The target is a TetR family transcriptional regulator from the Terrabacteria group.

Target sequence: MSNLTLNQVVRESITEALLRLMRNKEFGKIKIKEITDLAGVGRVSFYRNFGSKKEVVIQQLNEITKKWCCIHHDQLHGFKDYLPLLEELKPILVVLKMSNSTNLLYDYLYKSLLPKMDNPRKGYVLEMYAGMFFGIMNHWMRNGFKENQEELRDYLNCFDKYPLEKEIL

Starting nanobody, numbered sequentially rather than by an antibody scheme: QVQLQESGGGLVQPGGSLRLSCAASGDIFNVLQMGWYRQSPGKQRELVATINLFGIKLHVYSVKGRFTISRENAKNAWYLQMNSLKPEDTGVYYCHADVNFDGESWGQGTQVTVSS

Computed backbone of the complex, before any changes:
Amino acid sequence: MSNLTLNQVVRESITEALLRLMRNKEFGKIKIKEITDLAGVGRVSFYRNFGSKKEVVIQQLNEITKKWCCIHHDQLHGFKDYLPLLEELKPILVVLKMSNSTNLLYDYLYKSLLPKMDNPRKGYVLEMYAGMFFGIMNHWMRNGFKENQEELRDYLNCFDKYPLEKEIL
Amino acid sequence: QVQLQESGGGLVQPGGSLRLSCAASGDIFNVLQMGWYRQSPGKQRELVATINLFGIKLHVYSVKGRFTISRENAKNAWYLQMNSLKPEDTGVYYCHADVNFDGESWGQGTQVTVSS
Repeated sequence: MSNLTLNQVVRESITEALLRLMRNKEFGKIKIKEITDLAGVGRVSFYRNFGSKKEVVIQQLNEITKKWCCIHHDQLHGFKDYLPLLEELKPILVVLKMSNSTNLLYDYLYKSLLPKMDNPRKGYVLEMYAGMFFGIMNHWMRNGFKENQEELRDYLNCFDKYPLEKEIL
Repeated sequence: QVQLQESGGGLVQPGGSLRLSCAASGDIFNVLQMGWYRQSPGKQRELVATINLFGIKLHVYSVKGRFTISRENAKNAWYLQMNSLKPEDTGVYYCHADVNFDGESWGQGTQVTVSS
């Protein structure tokens, strides 16, 4: 059993509560009170940990992605090397689809790929990557997640000749 | 809140090397991207390098081939390996993080001086 801080326990309870609500309700209609009631915490505790319910989702996306990328970073050379991350993300992708909030996925990809930019060329490349990751995940969601990893790799063979640029100037 | 602490600055001769370290603490799950900035006396703080969660690195042209940003997610730490240092690299180097959509955090800065 890992040692979690009280704040980590509160954050996890809030996240679990929000994701459960998103299975049954449109994201925009979920009230902070519903989240805090289900999580068993006060409204003050919510705002000590998150600025908004949107941030709860973004932090969960980031936590999953960060953990996966940390484990696999030496193996990530091309675009298709990221396809197994989709399996780690699937539970949250399901609730994003169910709650009509797939825009949060794009917001996350945009913010996680594009630093503050002062060069238009770099912005185009990185936003194109965000769009590519989003398009694959969004289409998979629209198809009801029916394709397995072998099928996705096969369908995306066109990317074999377009490596992901890891050093942007 | 995310707190950043730099270390590894110092005095080196031209052609020498330094490795800057940045340790993040606090609400680190909010960190989306990490960067290094530097500031020479009388000048504005300027970007040196960034790295994102996907391992994509950006280095400004003036340090290309000489500096390398890297990260160690298990320690919530980021590094700047600085090789072939020039007197023009002298300045205070700041660790920087993009947090959430609108926030940022800065370290206190560490001095790098390149001189004979």

All structures and outcomes here come from computation, and none has been measured in an assay.

The first candidate, Asn100Ile in CDR3, ranks far better than the starting design. Asparagine rests against the target's Glu55, whereas isoleucine lies against Ile58 and Asn62, further along the helix. A branched hydrocarbon probably covers this partly nonpolar surface better than an amide does. The swap enters the parent sequence, the best design so far, on which each new candidate is built.

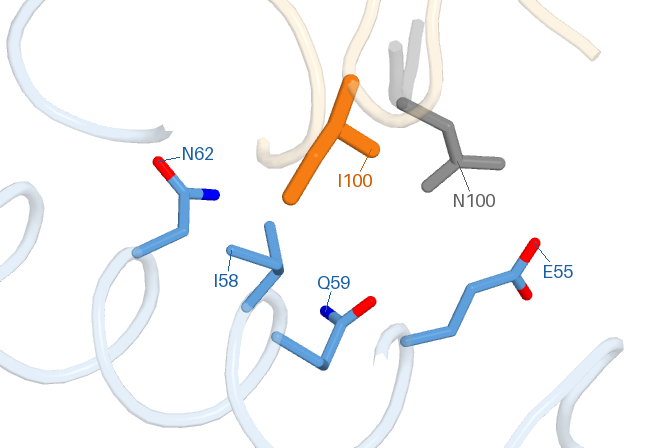
Asn100Ile, with the old side chain in gray, the new one in orange and target Glu55, Ile58, Gln59 and Asn62 in blue. Here and below, any dashes link polar atoms that lie close in one sampled model; the text goes by what most predictions agree on, which may be fewer bonds.

Next door, Phe101Tyr lowers predicted affinity and is dropped. Phenylalanine touches the target's Glu55 and Ile58. Tyrosine hydrogen-bonds to target Gln59 and the Glu55 backbone but leaves Ile58, suggesting that these polar gains do not repay the lost hydrophobic contact.

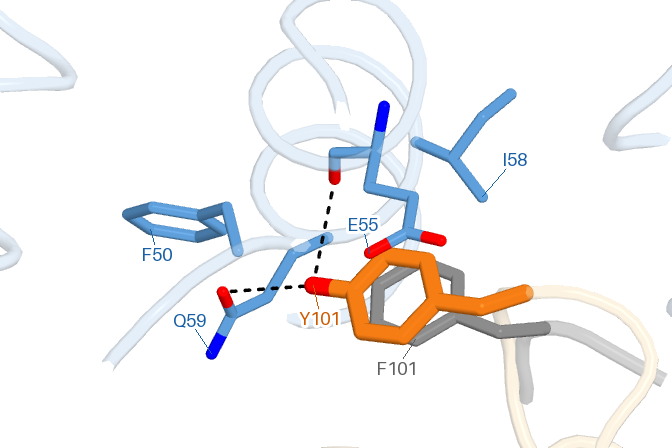
Phe101Tyr beside target Glu55, Ile58 and Gln59.

Glu104Leu, also in CDR3, ranks worse. Leucine makes fuller contact with the target's Lys116, which glutamate only grazes, but the salt bridge from binder Asp102 to target Lys111 disappears. Negative charge may suit a loop facing these lysines, and Glu104 stays.

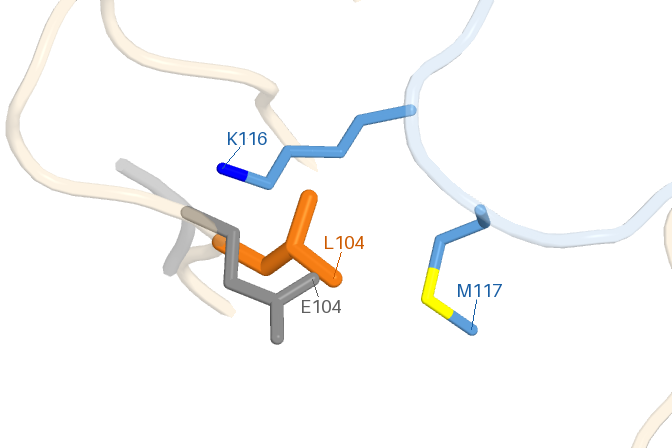
Glu104Leu near target Lys116 and Met117.

With Phe54Ile in CDR2, predicted affinity decreases sharply. The ring nestles among the target's Thr65, Cys69, Tyr82, Ser112 and Leu113, while the residue's backbone hydrogen-bonds to target Tyr82 and Lys166. Isoleucine loses those bonds and reaches only Tyr82 and Leu113. It seems too small for this pocket, so the parent sequence keeps phenylalanine.

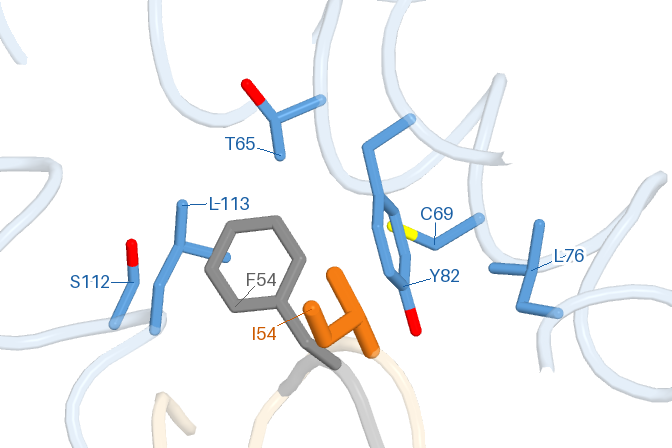
Phe54Ile among target Thr65, Cys69, Tyr82, Ser112 and Leu113.

Leu58Asp in CDR2 is predicted to impair binding and is set aside. Leucine touches the target's Lys122 and Ile168. Aspartate forms a salt bridge with that lysine and meets target Met117, but gives up Ile168. Stripping water from a charged group is costly, which may outweigh the new pairing.

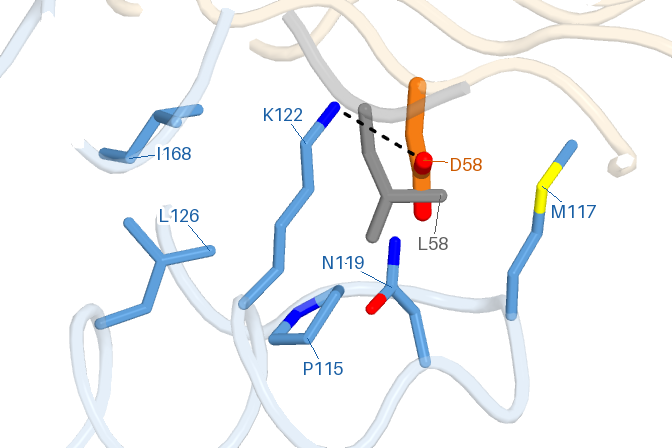
Leu58Asp with target Met117, Lys122 and Ile168.

In CDR1, Asn30Thr ranks worse. Asparagine hydrogen-bonds to the target's Gln59, while threonine only skims Gln59 and Asn62. The shorter side chain probably cannot place its polar group as well, and Asn30 remains.

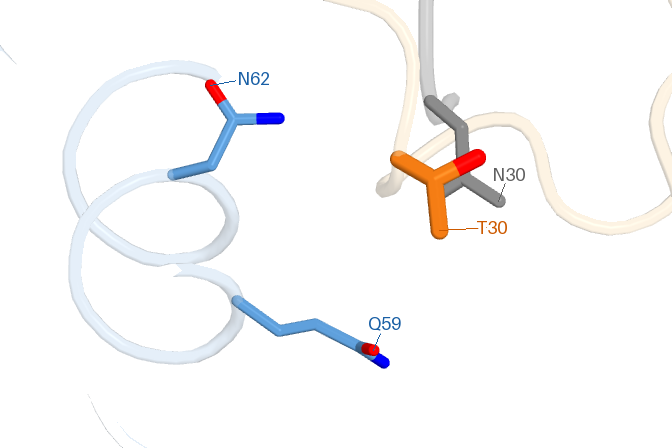
Asn30Thr facing target Gln59 and Asn62.

Predicted affinity is far lower with Leu53Phe in CDR2, which is discarded. The ring keeps leucine's contact with target Lys66 and adds Cys69, but the binder's Phe54 loses its backbone bond to target Tyr82. Extra bulk here appears to disturb the neighboring pocket residue.

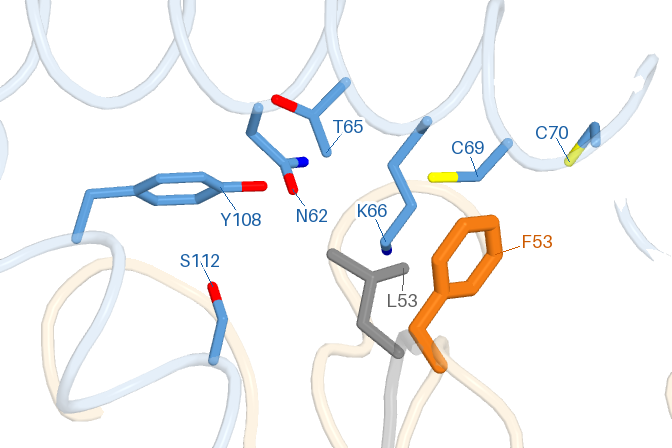
Leu53Phe near target Lys66 and Cys69.

Asp98Glu in CDR3 leaves the ranking about the same. Either acid touches the target's Lys116 and hydrogen-bonds to its backbone. The longer glutamate also reaches target Pro115 without evident benefit, so Asp98 is retained.

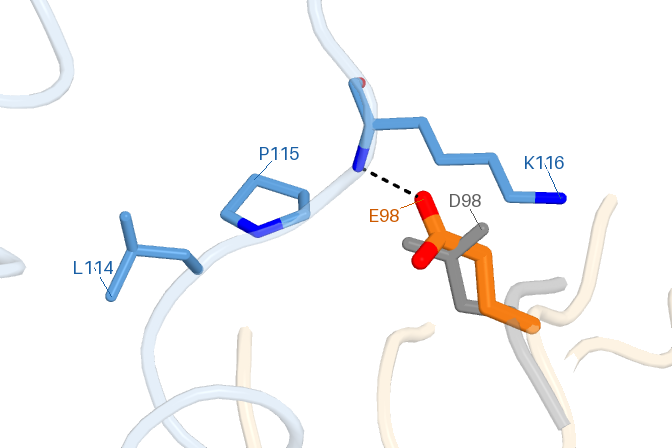
Asp98Glu beside target Leu114, Pro115 and Lys116.

Val31Tyr in CDR1 decreases predicted affinity. Valine's backbone hydrogen-bonds to the target's Lys66, whereas tyrosine finds no lasting contact, and binder Ile28 also loses its bond to that lysine. The large ring may shift the loop, and the parent sequence keeps valine.

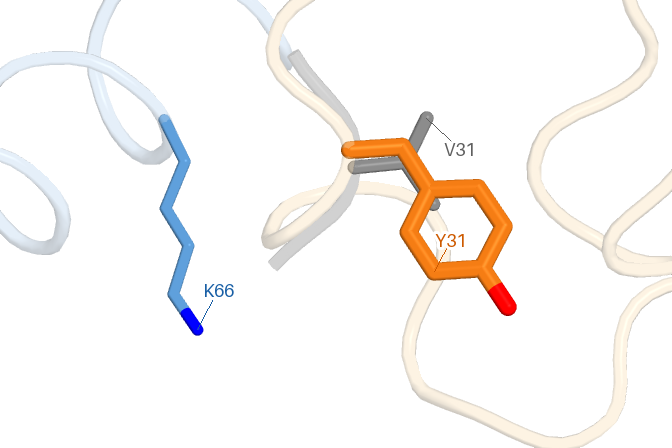
Val31Tyr with target Lys66.

His59Tyr in CDR2 is predicted to improve binding. Histidine's hydrogen bond to the target's Glu167 gives way to packing against it, the backbone pairing with target Ile168 survives, and a backbone bond to target Lys122 appears. Binder Leu58 also gains contact with target Pro115 and Leu126, so tyrosine may seat this whole stretch more snugly. It joins the parent sequence.

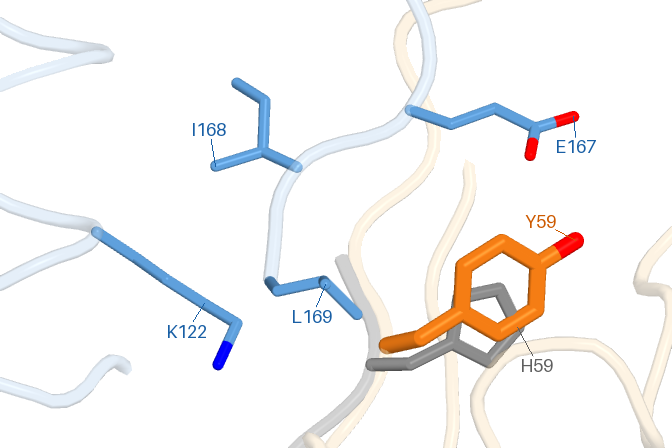
His59Tyr alongside target Lys122, Glu167, Ile168 and Leu169.

Leu53Val leaves predicted affinity essentially unchanged and is not adopted. Both side chains lean on the target's Thr65 and Lys66. Given the earlier phenylalanine result, this position seems to tolerate trimming better than enlargement.

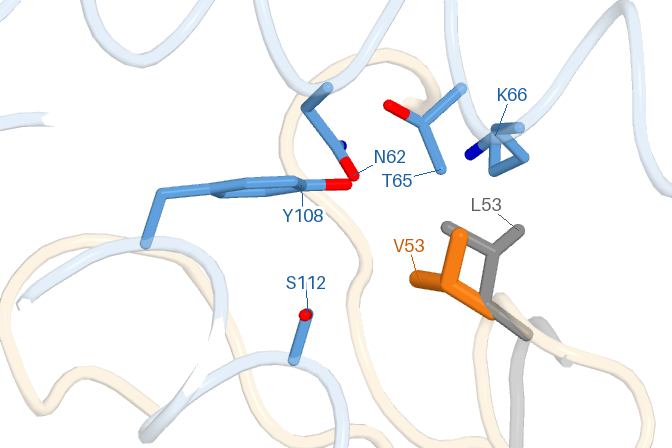
Leu53Val against target Thr65 and Lys66.

Leu32Asn/Leu58Val/Gly103Arg, with a swap in each CDR, ranks better and becomes the parent sequence. Where Leu32 touches the target's Lys111 and Ser112, asparagine hydrogen-bonds to target Asn62 and Ser112. Binder Val58 keeps leucine's partners, and position 103 goes from grazing target Lys116 to grazing Glu55. The new hydrogen bonds are a plausible contribution, but no candidate separates the three effects.

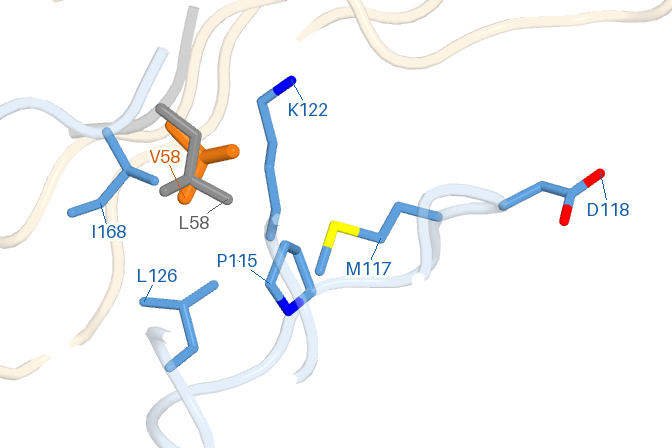
Leu58Val among target Pro115, Lys122, Leu126 and Ile168.

Thr50Ile/Gly55Ser/Phe101Tyr has lower predicted affinity, and none of it is kept. In CDR2, isoleucine touches target Pro115 as threonine does, and serine, like glycine, makes only glancing contact. Tyrosine again bonds to the backbone of target Glu55, this time keeping Ile58 but losing Gln59. Its earlier result makes it a suspect, though the other swaps may contribute.

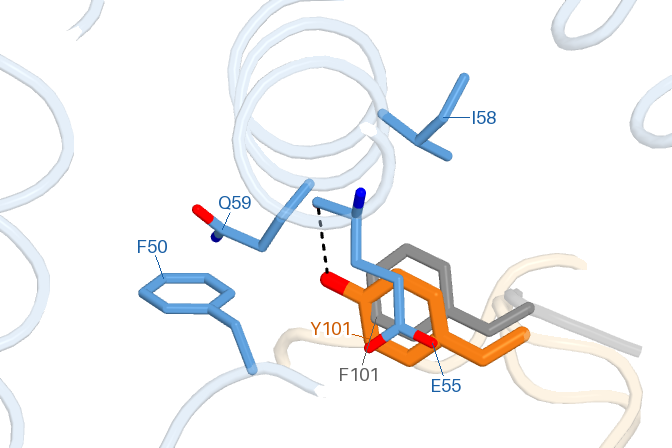
Phe101Tyr with target Phe50, Glu55, Ile58 and Gln59.

Phe101Val ranks about level with the parent sequence, which stays as it is. Valine meets the same target residues as phenylalanine: Glu55, Ile58 and Gln59. Nonpolar character thus seems to matter more here than an aromatic ring.

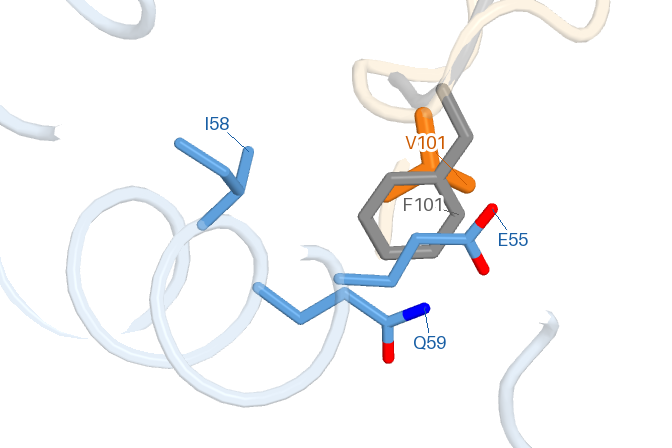
Phe101Val beside target Glu55, Ile58 and Gln59.

Val31Phe/Ile56Asn/Val58Ile is predicted to impair binding severely and is rejected. In the parent sequence, Val31 bonds through its backbone to target Lys66, Ile56 lies against target Tyr129, Leu164 and Lys166, and Val58 meets a largely nonpolar patch. The candidate cannot be placed reliably on the target, so there are no new contacts to explain the result.

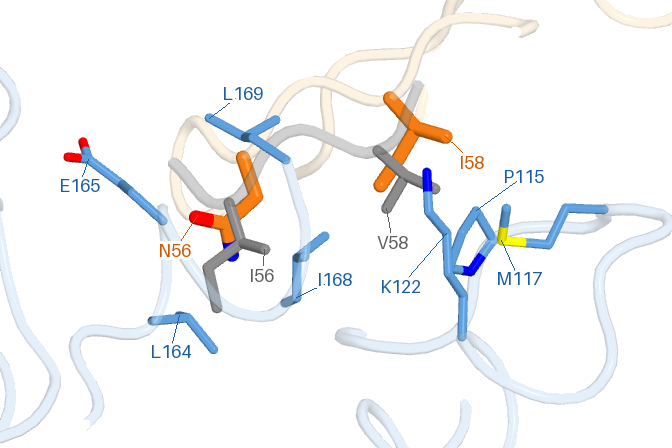
Ile56Asn/Val58Ile near target Pro115, Lys122, Leu164 and Ile168.

Ile56Leu/Val58Ser/Ile100Tyr ranks far worse and is also dropped. It alters both of those CDR2 side chains along with Ile100, which rests on the target's Ile58, Gln59 and Asn62. Again no dependable binding arrangement emerges. Disrupted hydrophobic packing is a reasonable guess, but no single swap can be blamed.

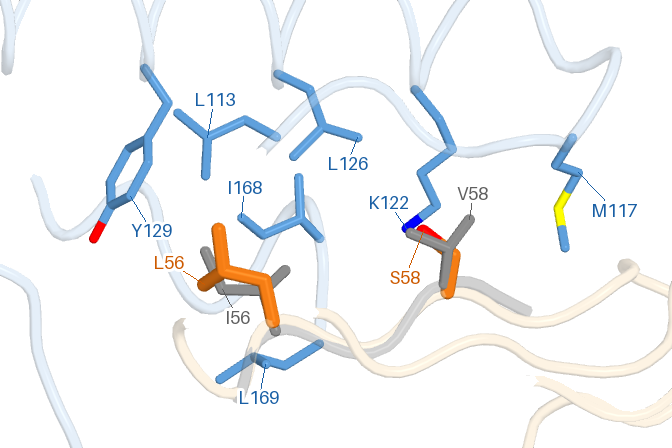
Ile56Leu/Val58Ser near target Lys122, Leu126, Tyr129 and Ile168.

With Gln33Ile in CDR1, predicted affinity increases, and the swap is kept. Glutamine hydrogen-bonds to the backbone of the target's Lys111, Ser112 and Leu114. Isoleucine gives up those bonds and lies along target Ser112, Leu113, Leu114 and Pro115, while binder Phe29 gains contact with target Asn62, Lys66 and Lys67. A close nonpolar fit apparently outweighs bonds that water could also supply.

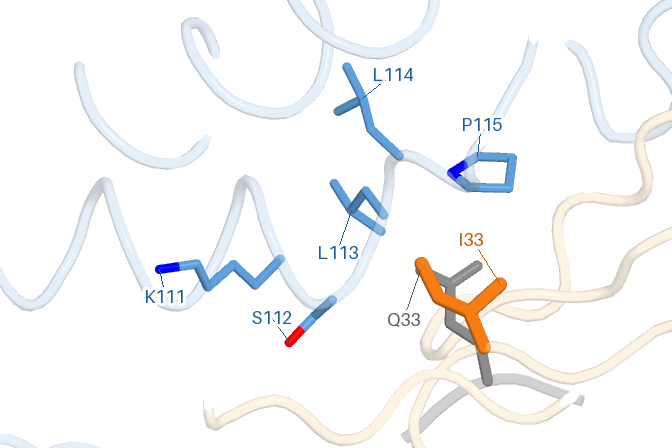
Gln33Ile along target Lys111 through Pro115.

The best design overall carries Leu32Asn/Gln33Ile/Leu58Val/His59Tyr/Asn100Ile/Gly103Arg. It ranks far better than the start, and its interface is predicted with confidence.

Final sequence: QVQLQESGGGLVQPGGSLRLSCAASGDIFNVNIMGWYRQSPGKQRELVATINLFGIKVYVYSVKGRFTISRENAKNAWYLQMNSLKPEDTGVYYCHADVIFDRESWGQGTQVTVSS

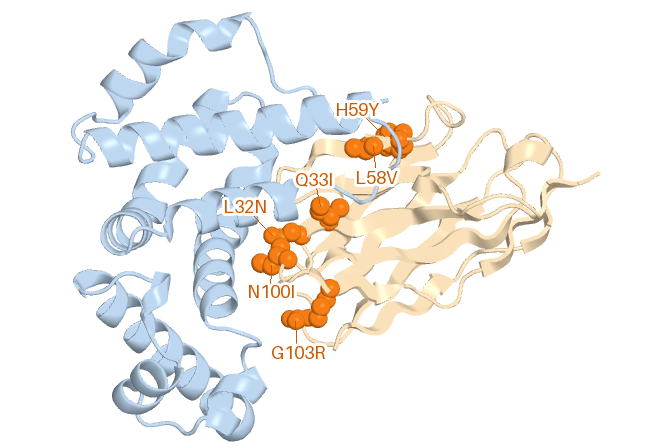
The final complex, with the target in pale blue, the binder in pale orange and the changed side chains as orange spheres.

The predictions favor a binder that brings well-fitted nonpolar side chains to this target. In CDR2, that means an aromatic Phe54 in the pocket by target Tyr82 and Leu113, with modest aliphatic residues at 53 and 58 and probably at 56, which is never varied alone. Binder Lys57 and Tyr59 pair their backbones with the target's Lys166 to Ile168 segment, and tyrosine is preferred over histidine at 59. Isoleucine is favored at 100, against the helix bearing target Ile58, and at 33, along target Ser112 to Pro115. Either phenylalanine or valine serves at 101.

Among the binder's polar residues, the predictions favor Asn30 facing target Gln59, an acid at 104 near target Lys116, and possibly Asn32 between target Asn62 and Ser112. They disfavor large rings at binder positions 31 and 53, isoleucine at 54, aspartate at 58 and tyrosine at 101. The last two suggest that a new salt bridge or hydrogen bond is a poor trade here when it costs hydrophobic packing.